The target was the glycine cleavage system H protein.

Target sequence: MTTYYSEEHEWVTVEGDIATVGITQHAADQLGEIVFVEQKEAGDDFEKGDEIGVIESVKAASEIYAPLDGEVVEANESLADTPGALNESPEGDAWIYKIKLADKGQLEELMDLDGYKALIG

Starting binder: SAATLIRRTRRFRATVVRIIADPGISNREKVEILERFLRILRRVGRRVEREERRGAPLHLVREVEELLREFTQFLRENIARFERLARHE

Structure prediction before any mutation:
Amino acid sequence: MTTYYSEEHEWVTVEGDIATVGITQHAADQLGEIVFVEQKEAGDDFEKGDEIGVIESVKAASEIYAPLDGEVVEANESLADTPGALNESPEGDAWIYKIKLADKGQLEELMDLDGYKALIG
Amino acid sequence: SAATLIRRTRRFRATVVRIIADPGISNREKVEILERFLRILRRVGRRVEREERRGAPLHLVREVEELLREFTQFLRENIARFERLARHE
């Protein structure tokens, strides 16, 4: 299973036409204690780069951006009760969205792990 | 749900009390953090309105509304306190 990364510190894994999206460990560490997550509900189409959610921490807010064109088909409901899961397991149990991709060719616009490591230094 | 919002709001208060008591956080920093929590409470308020329109039990809606009112007042009082203290730094 290939993991893709965005410049906005999101990871993306793809199975069929469904992408699972979350934030990287780097992003979670930079935010510190996460206390609130606002998630867009399933429904409307969006374009890559559109804001689809917000993560609030004690020291910062971080928008969650759509990594690709598509539609939210599921939001991880456990984050409403347990936002701290994003600090503990951001690349595992604390996935944020599942999205239905409009165009899988857009995955070429994202980077692999080596590219992401270069981005964060 | 309304019950989730009640639990989260109570957790926010505990976090803010810890922040206020921390001598390692400057008065100016405390103001910034508390102002962030005011923004978070406004988001909770909008979610409470959505839950009410979706038919959440009214007693739960009223409970979270009261918690929001009380906590907003608490935040504002402490912001004013720490703004005064920061001016003397």

All structures and all changes in binding described here were computed, and none was checked by experiment.

The first trial made the mutation I33E in the second helix of the binder, where isoleucine had rested against V58 in a loop of the target. The change was predicted to be harmful, and the starting design remained the current lead. The variant could not be placed on the target with confidence. A plausible reason was that a carboxylate made a poor neighbour for valine and added negative charge opposite an already acidic protein.

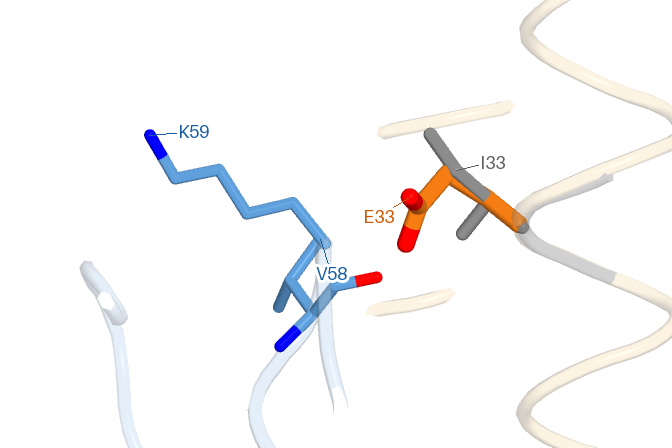
I33E, laid onto the earlier design's pose, with the old side chain in gray, the new one in orange and target residues V58 and K59 in blue. Dashes in these pictures mark polar contacts in a single prediction; a bond that most other predictions lack is treated as absent in the text.

R36Y altered the next turn of the same helix. The binder's arginine had formed hydrogen bonds to the backbone of target V58 and K59 while lying against K59 and A60. Tyrosine was predicted to be harmful here, and no reliable model of its complex emerged. Although it could donate a hydrogen bond, its rigid ring may have been unable to bring the hydroxyl to the loop's backbone.

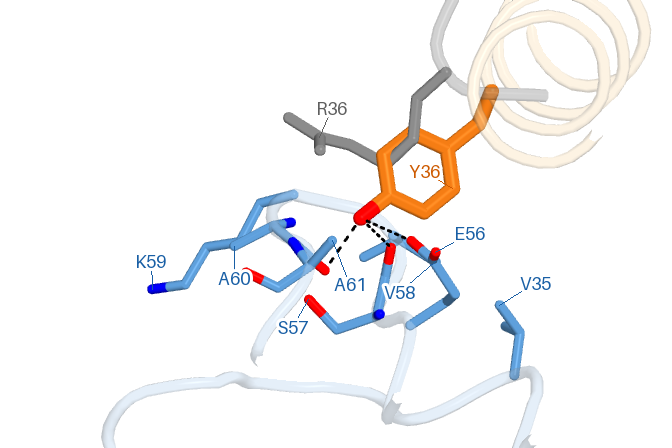
R36Y beside target V35 and the stretch from E56 to A61.

R36A cut the same loop-binding arginine back to a methyl group. This too was predicted to be harmful relative to the current lead, and the binder's position was left uncertain. Since alanine was unlikely to crowd anything, the result suggested that losing the polar contacts with the target loop carried a cost of its own.

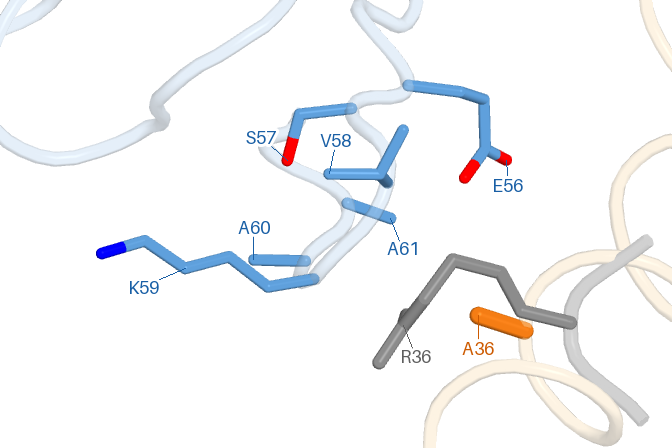
R36A and target residues E56 to A61.

With R36I, a branched hydrocarbon replaced the arginine that had met target V58, K59 and A60. The prediction was again a harmful change, without a dependable bound structure. Isoleucine offered nonpolar surface but no side-chain hydrogen bond donor, so bulk alone apparently could not satisfy this part of the target.

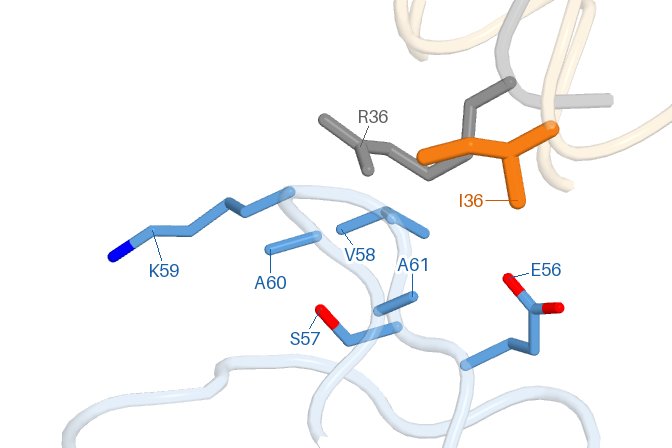
R36I facing the target segment that includes V58, K59 and A60.

R43H lay farther along the binder's second helix, where arginine had packed against target F36 and V54 and formed salt bridges with E38 and E56, all in strands. Histidine was predicted to be harmful. Its contacts could not be assigned with confidence, but a shorter and mostly uncharged side chain would probably have struggled to engage those glutamates.

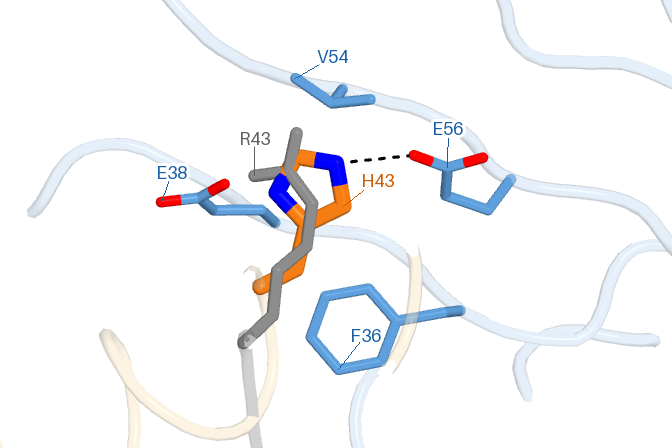
R43H with target F36, E38, V54 and E56.

The mutation I40Y put an aromatic ring where the binder's isoleucine had sat against target F36 and E56. It was predicted to be harmful, and the variant had no well-defined placement. Position 40 lay between binder R36 and R43 on the contacting face of the helix, where a larger residue may have held the two surfaces apart.

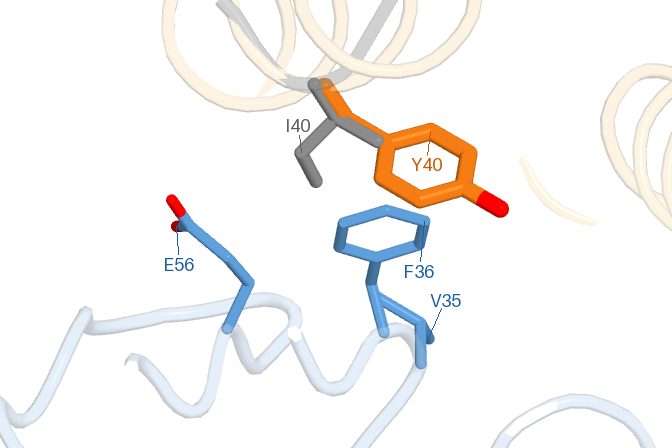
I40Y, overlaid on the earlier design's pose, near target V35, F36 and E56.

In V44F, phenylalanine replaced a binder valine that had only grazed target F36. The computed effect was harmful. No trustworthy complex was obtained, and hence no evidence that the rings stacked. The valine's light contact may have left much less free space than a phenyl group required.

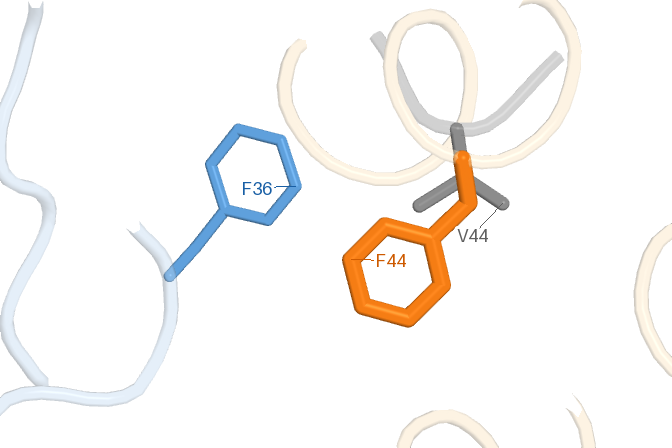
V44F next to target F36.

I33R exchanged the binder isoleucine beside target V58 for a long, positively charged residue. It was predicted to be harmless, though it brought no gain, and the current lead was kept. The arginine only brushed target V58 and K59. Set beside I33E, this suggested that close nonpolar packing was not indispensable at position 33 and that the sign of an introduced charge mattered.

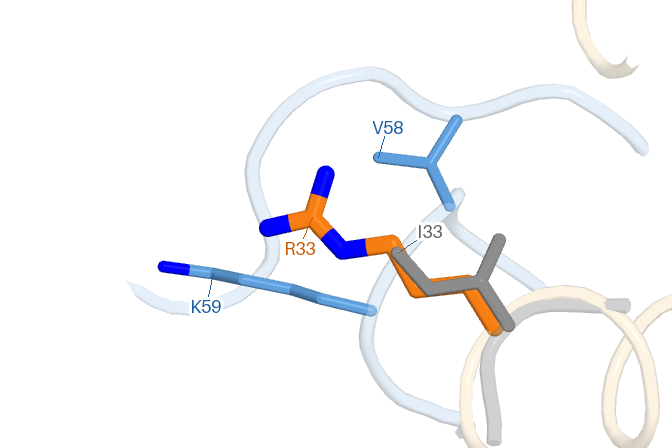
I33R alongside target V58 and K59.

R39V changed an arginine in the binder's second helix that had made no persistent contact with the target. Predicted binding was about the same, making the mutation harmless, and it was not carried forward. The result was consistent with a dispensable side chain, although the variant's placement was too uncertain to support a structural explanation.

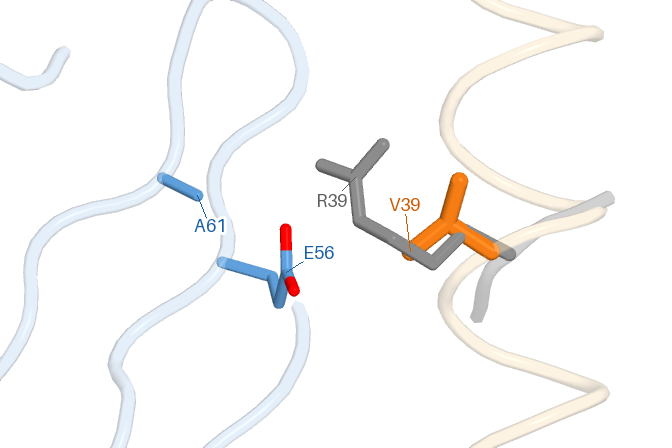
R39V, shown with target E56 and A61.

F37Y added a hydroxyl to the binder phenylalanine that had leaned on target V35. This addition was predicted to be harmful, and the bound arrangement could not be established. One possible cause was that the hydroxyl entered a nonpolar contact, where it would have given up water without finding a hydrogen bond partner.

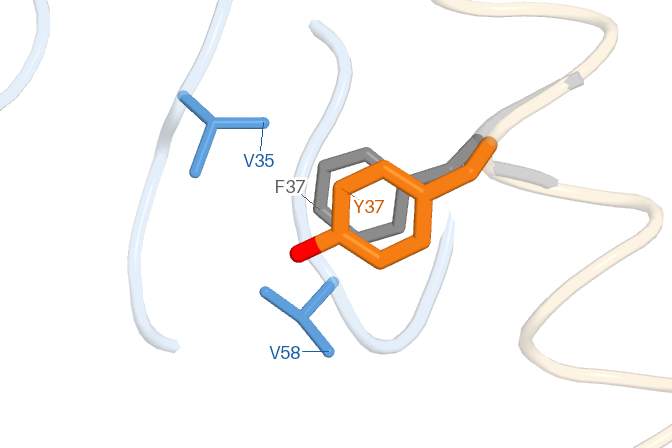
F37Y with target V35 and V58.

R8V was a mutation in the binder's first helix. The arginine there had donated a hydrogen bond to the backbone of target V35 and lain against D81 and P83 in a helical region. The change was predicted to be very helpful, and this variant became the current lead. Valine packed against target F36, while binder R43 added a packing contact with target E56 to its existing salt bridge. A compact nonpolar group probably suited the aromatic surface better than a flexible charged one, which is costly to immobilize and remove from water. That advantage appeared to outweigh the lost hydrogen bond.

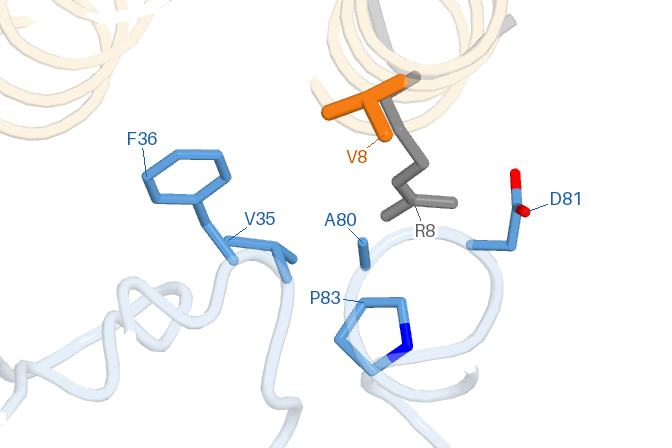
R8V among target V35, F36, A80, D81 and P83.

Made on the lead carrying V8, R43D reversed the charge of the binder residue that had covered target F36, V54 and E56 and paired with E38 and E56. It was predicted to be very harmful. Aspartate still touched F36, but the salt bridges were gone and its carboxylate lay close to target E56. Replacing attraction with repulsion probably accounted for much of the large loss. Binder R36 also gave up its hydrogen bond to the backbone of target V58.

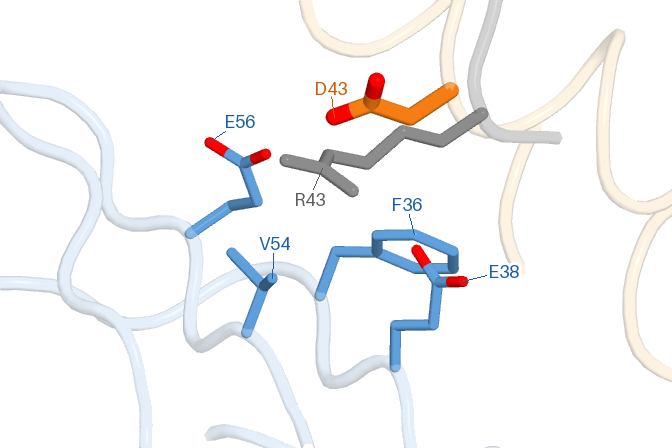
R43D opposite target F36, E38, V54 and E56.

The trial of R7Y replaced an arginine in the binder's first helix that had formed a salt bridge with target D81. Compared with the current lead, the substitution was predicted to be harmful. Tyrosine made only glancing contact with D81, so the binder seemed to have surrendered a useful charge pair and received little packing in return.

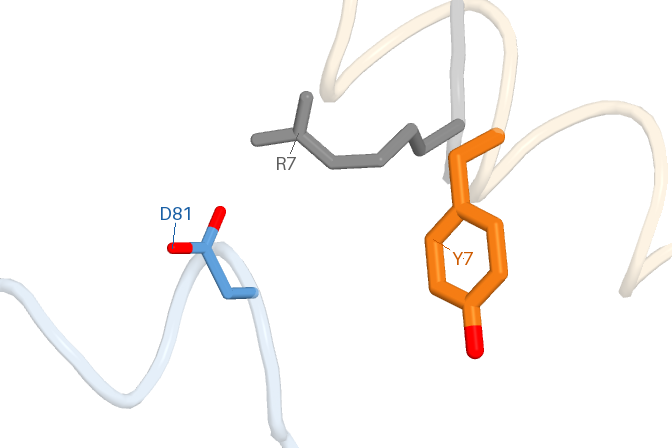
R7Y near target D81.

R43Y placed a neutral aromatic residue where the binder's arginine had joined packing on target F36 and V54 to salt bridges with E38 and E56. The predicted effect was harmful. Tyrosine lay against F36 and E38, and binder R47 gained a salt bridge with target E38 and a hydrogen bond to the backbone of target V37. These additions apparently fell short of what was lost. Together with the histidine and aspartate variants, this pointed to a need for both reach and positive charge at position 43.

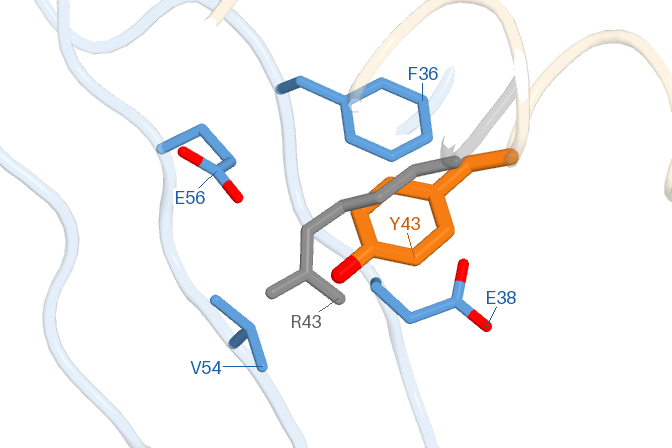
R43Y and the target strand residues F36, E38, V54 and E56.

F12L substituted leucine for a phenylalanine in the binder's first helix that had contacted target V35 and F36. It was predicted to be helpful, and the R8V/F12L variant became the current lead. Leucine retained only the contact with V35. Its neighbour, binder R11, now formed hydrogen bonds to the backbone of target V35 and A80 and rested on P83, while binder T4 lost its contact with A80. The smaller side chain may have let the helix settle so that R11 could reach the target, taking on a role much like that of the original R8.

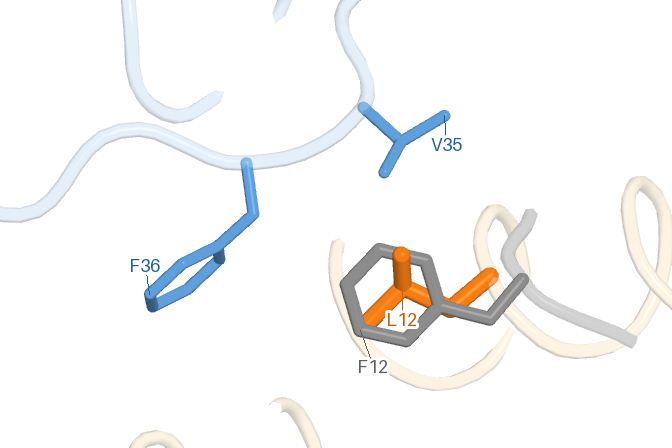
F12L beside target V35 and F36.

On this background, I33L moved the branch point of the binder side chain that had packed against target V58. The mutation was predicted to be harmful. Leucine touched both V58 and K59, and binder R36 gained a salt bridge with target E56 and hydrogen bonds to the backbone of S57 and A60, while losing its bond to K59. In the first helix, binder R11 lost its hydrogen bond to target V35, and binder I19 lost contact with target V58. This mixture did not clearly explain the outcome, though the altered shape may have shifted the fit at the first helix's expense.

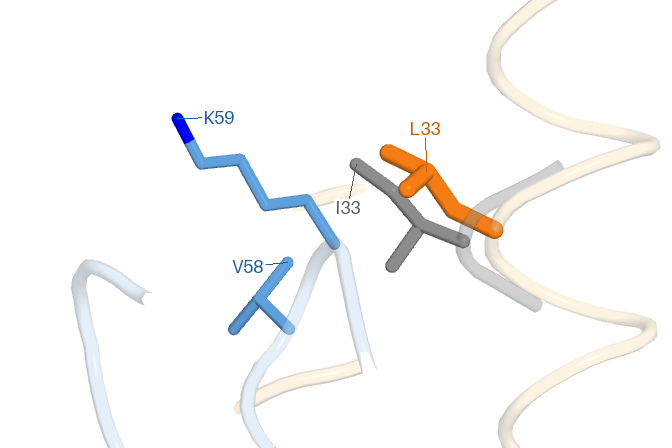
I33L with the target loop residues V58 and K59.

R47P introduced proline into the binder's second helix in place of an arginine that had scarcely reached target E38. It was predicted to be harmless but no better, so the current lead stood. Proline made no lasting contact with the target. Binder R46 formed a salt bridge with target E38, and binder R36 gained one with target E56 while losing its hydrogen bond to V58. Proline usually strains a helix, and the new charge pairs may have offset any such cost.

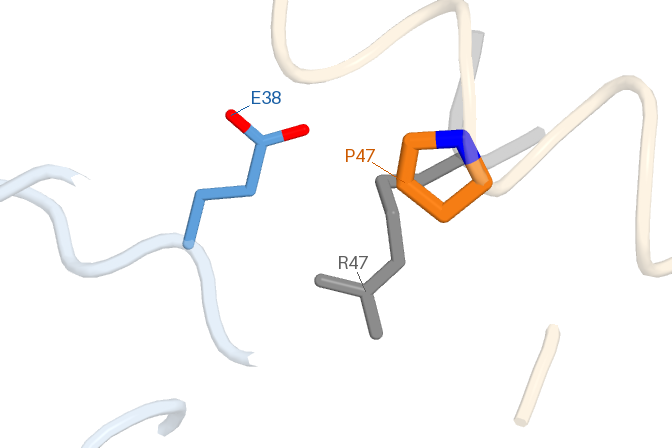
R47P in relation to target E38.

R36N put a short, neutral amide in place of the binder arginine that had bonded to the backbone of target V58 and K59 and packed against K59 and A60. The exchange was predicted to be harmless, with no advantage over the current lead, and was not retained. Asparagine formed hydrogen bonds to the backbone of target S57 and V58. Binder F37 also gained contact with V58, and binder R39 paired with target E56. Hydrogen bonding to the loop thus seemed more important than arginine itself, although tyrosine, alanine and isoleucine had been tested on the starting design and the comparison was indirect.

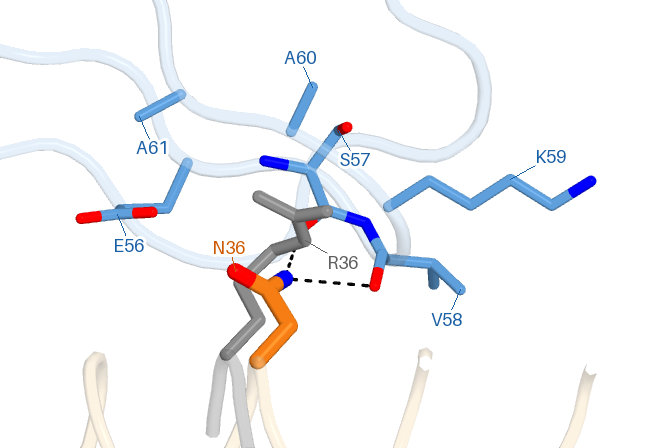
R36N along target E56, S57, V58, K59, A60 and A61.

In R47I, isoleucine replaced the binder arginine that had lightly touched target E38. The prediction was a harmless change that left the current lead in place. Isoleucine packed against target F36 and E38, but binder R50 lost its salt bridge with target E41. The gain and the loss may have roughly cancelled.

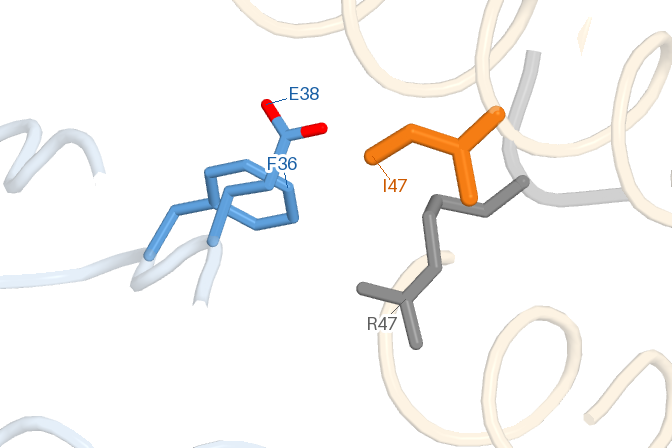
R47I close to target F36 and E38.

The best design of the series carried R8V/F12L. It was predicted to bind far better than the starting design, and its interface was modelled with confidence.

Final binder: SAATLIRVTRRLRATVVRIIADPGISNREKVEILERFLRILRRVGRRVEREERRGAPLHLVREVEELLREFTQFLRENIARFERLARHE

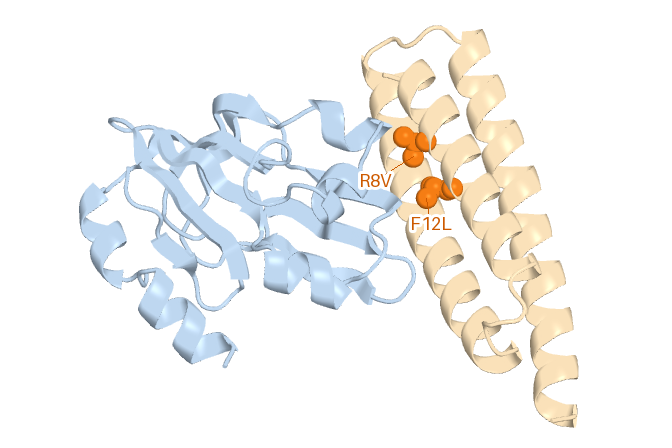
The whole final complex, with the target in pale blue, the binder in pale orange and the side chains changed by R8V/F12L as orange spheres.

Overall, the predictions favored a binder that covered target V35 and F36 with nonpolar side chains of well-matched size: V8 and L12 from the first helix, and F37, I40 and V44 from the second. Smaller residues were preferred to the originals at binder positions 8 and 12, whereas tyrosine at 37 or 40 and phenylalanine at 44 were disfavored. Binder I19 and I33 met target V58, and position 33 accepted arginine but neither glutamate nor leucine.

Around this patch, the predictions favored hydrogen bond donors that could reach the target's backbone. Binder R11 served target V35 and A80, and arginine or asparagine at binder position 36 served the loop around target V58, where alanine, isoleucine and tyrosine were choices to avoid.

They also favored positive charge opposite the target's acidic groups, most clearly at binder R43, which lay across target F36 and V54 and paired with E38 and E56. Every replacement tried there was predicted to weaken binding, aspartate most of all. Arginine was likewise preferred to tyrosine at binder position 7, facing target D81. The modelled salt bridges from binder R18 to target E33 and from binder R50 and R54 to target E41 fitted the same pattern but were not tested directly, while binder positions 39 and 47 tolerated the loss of their charge.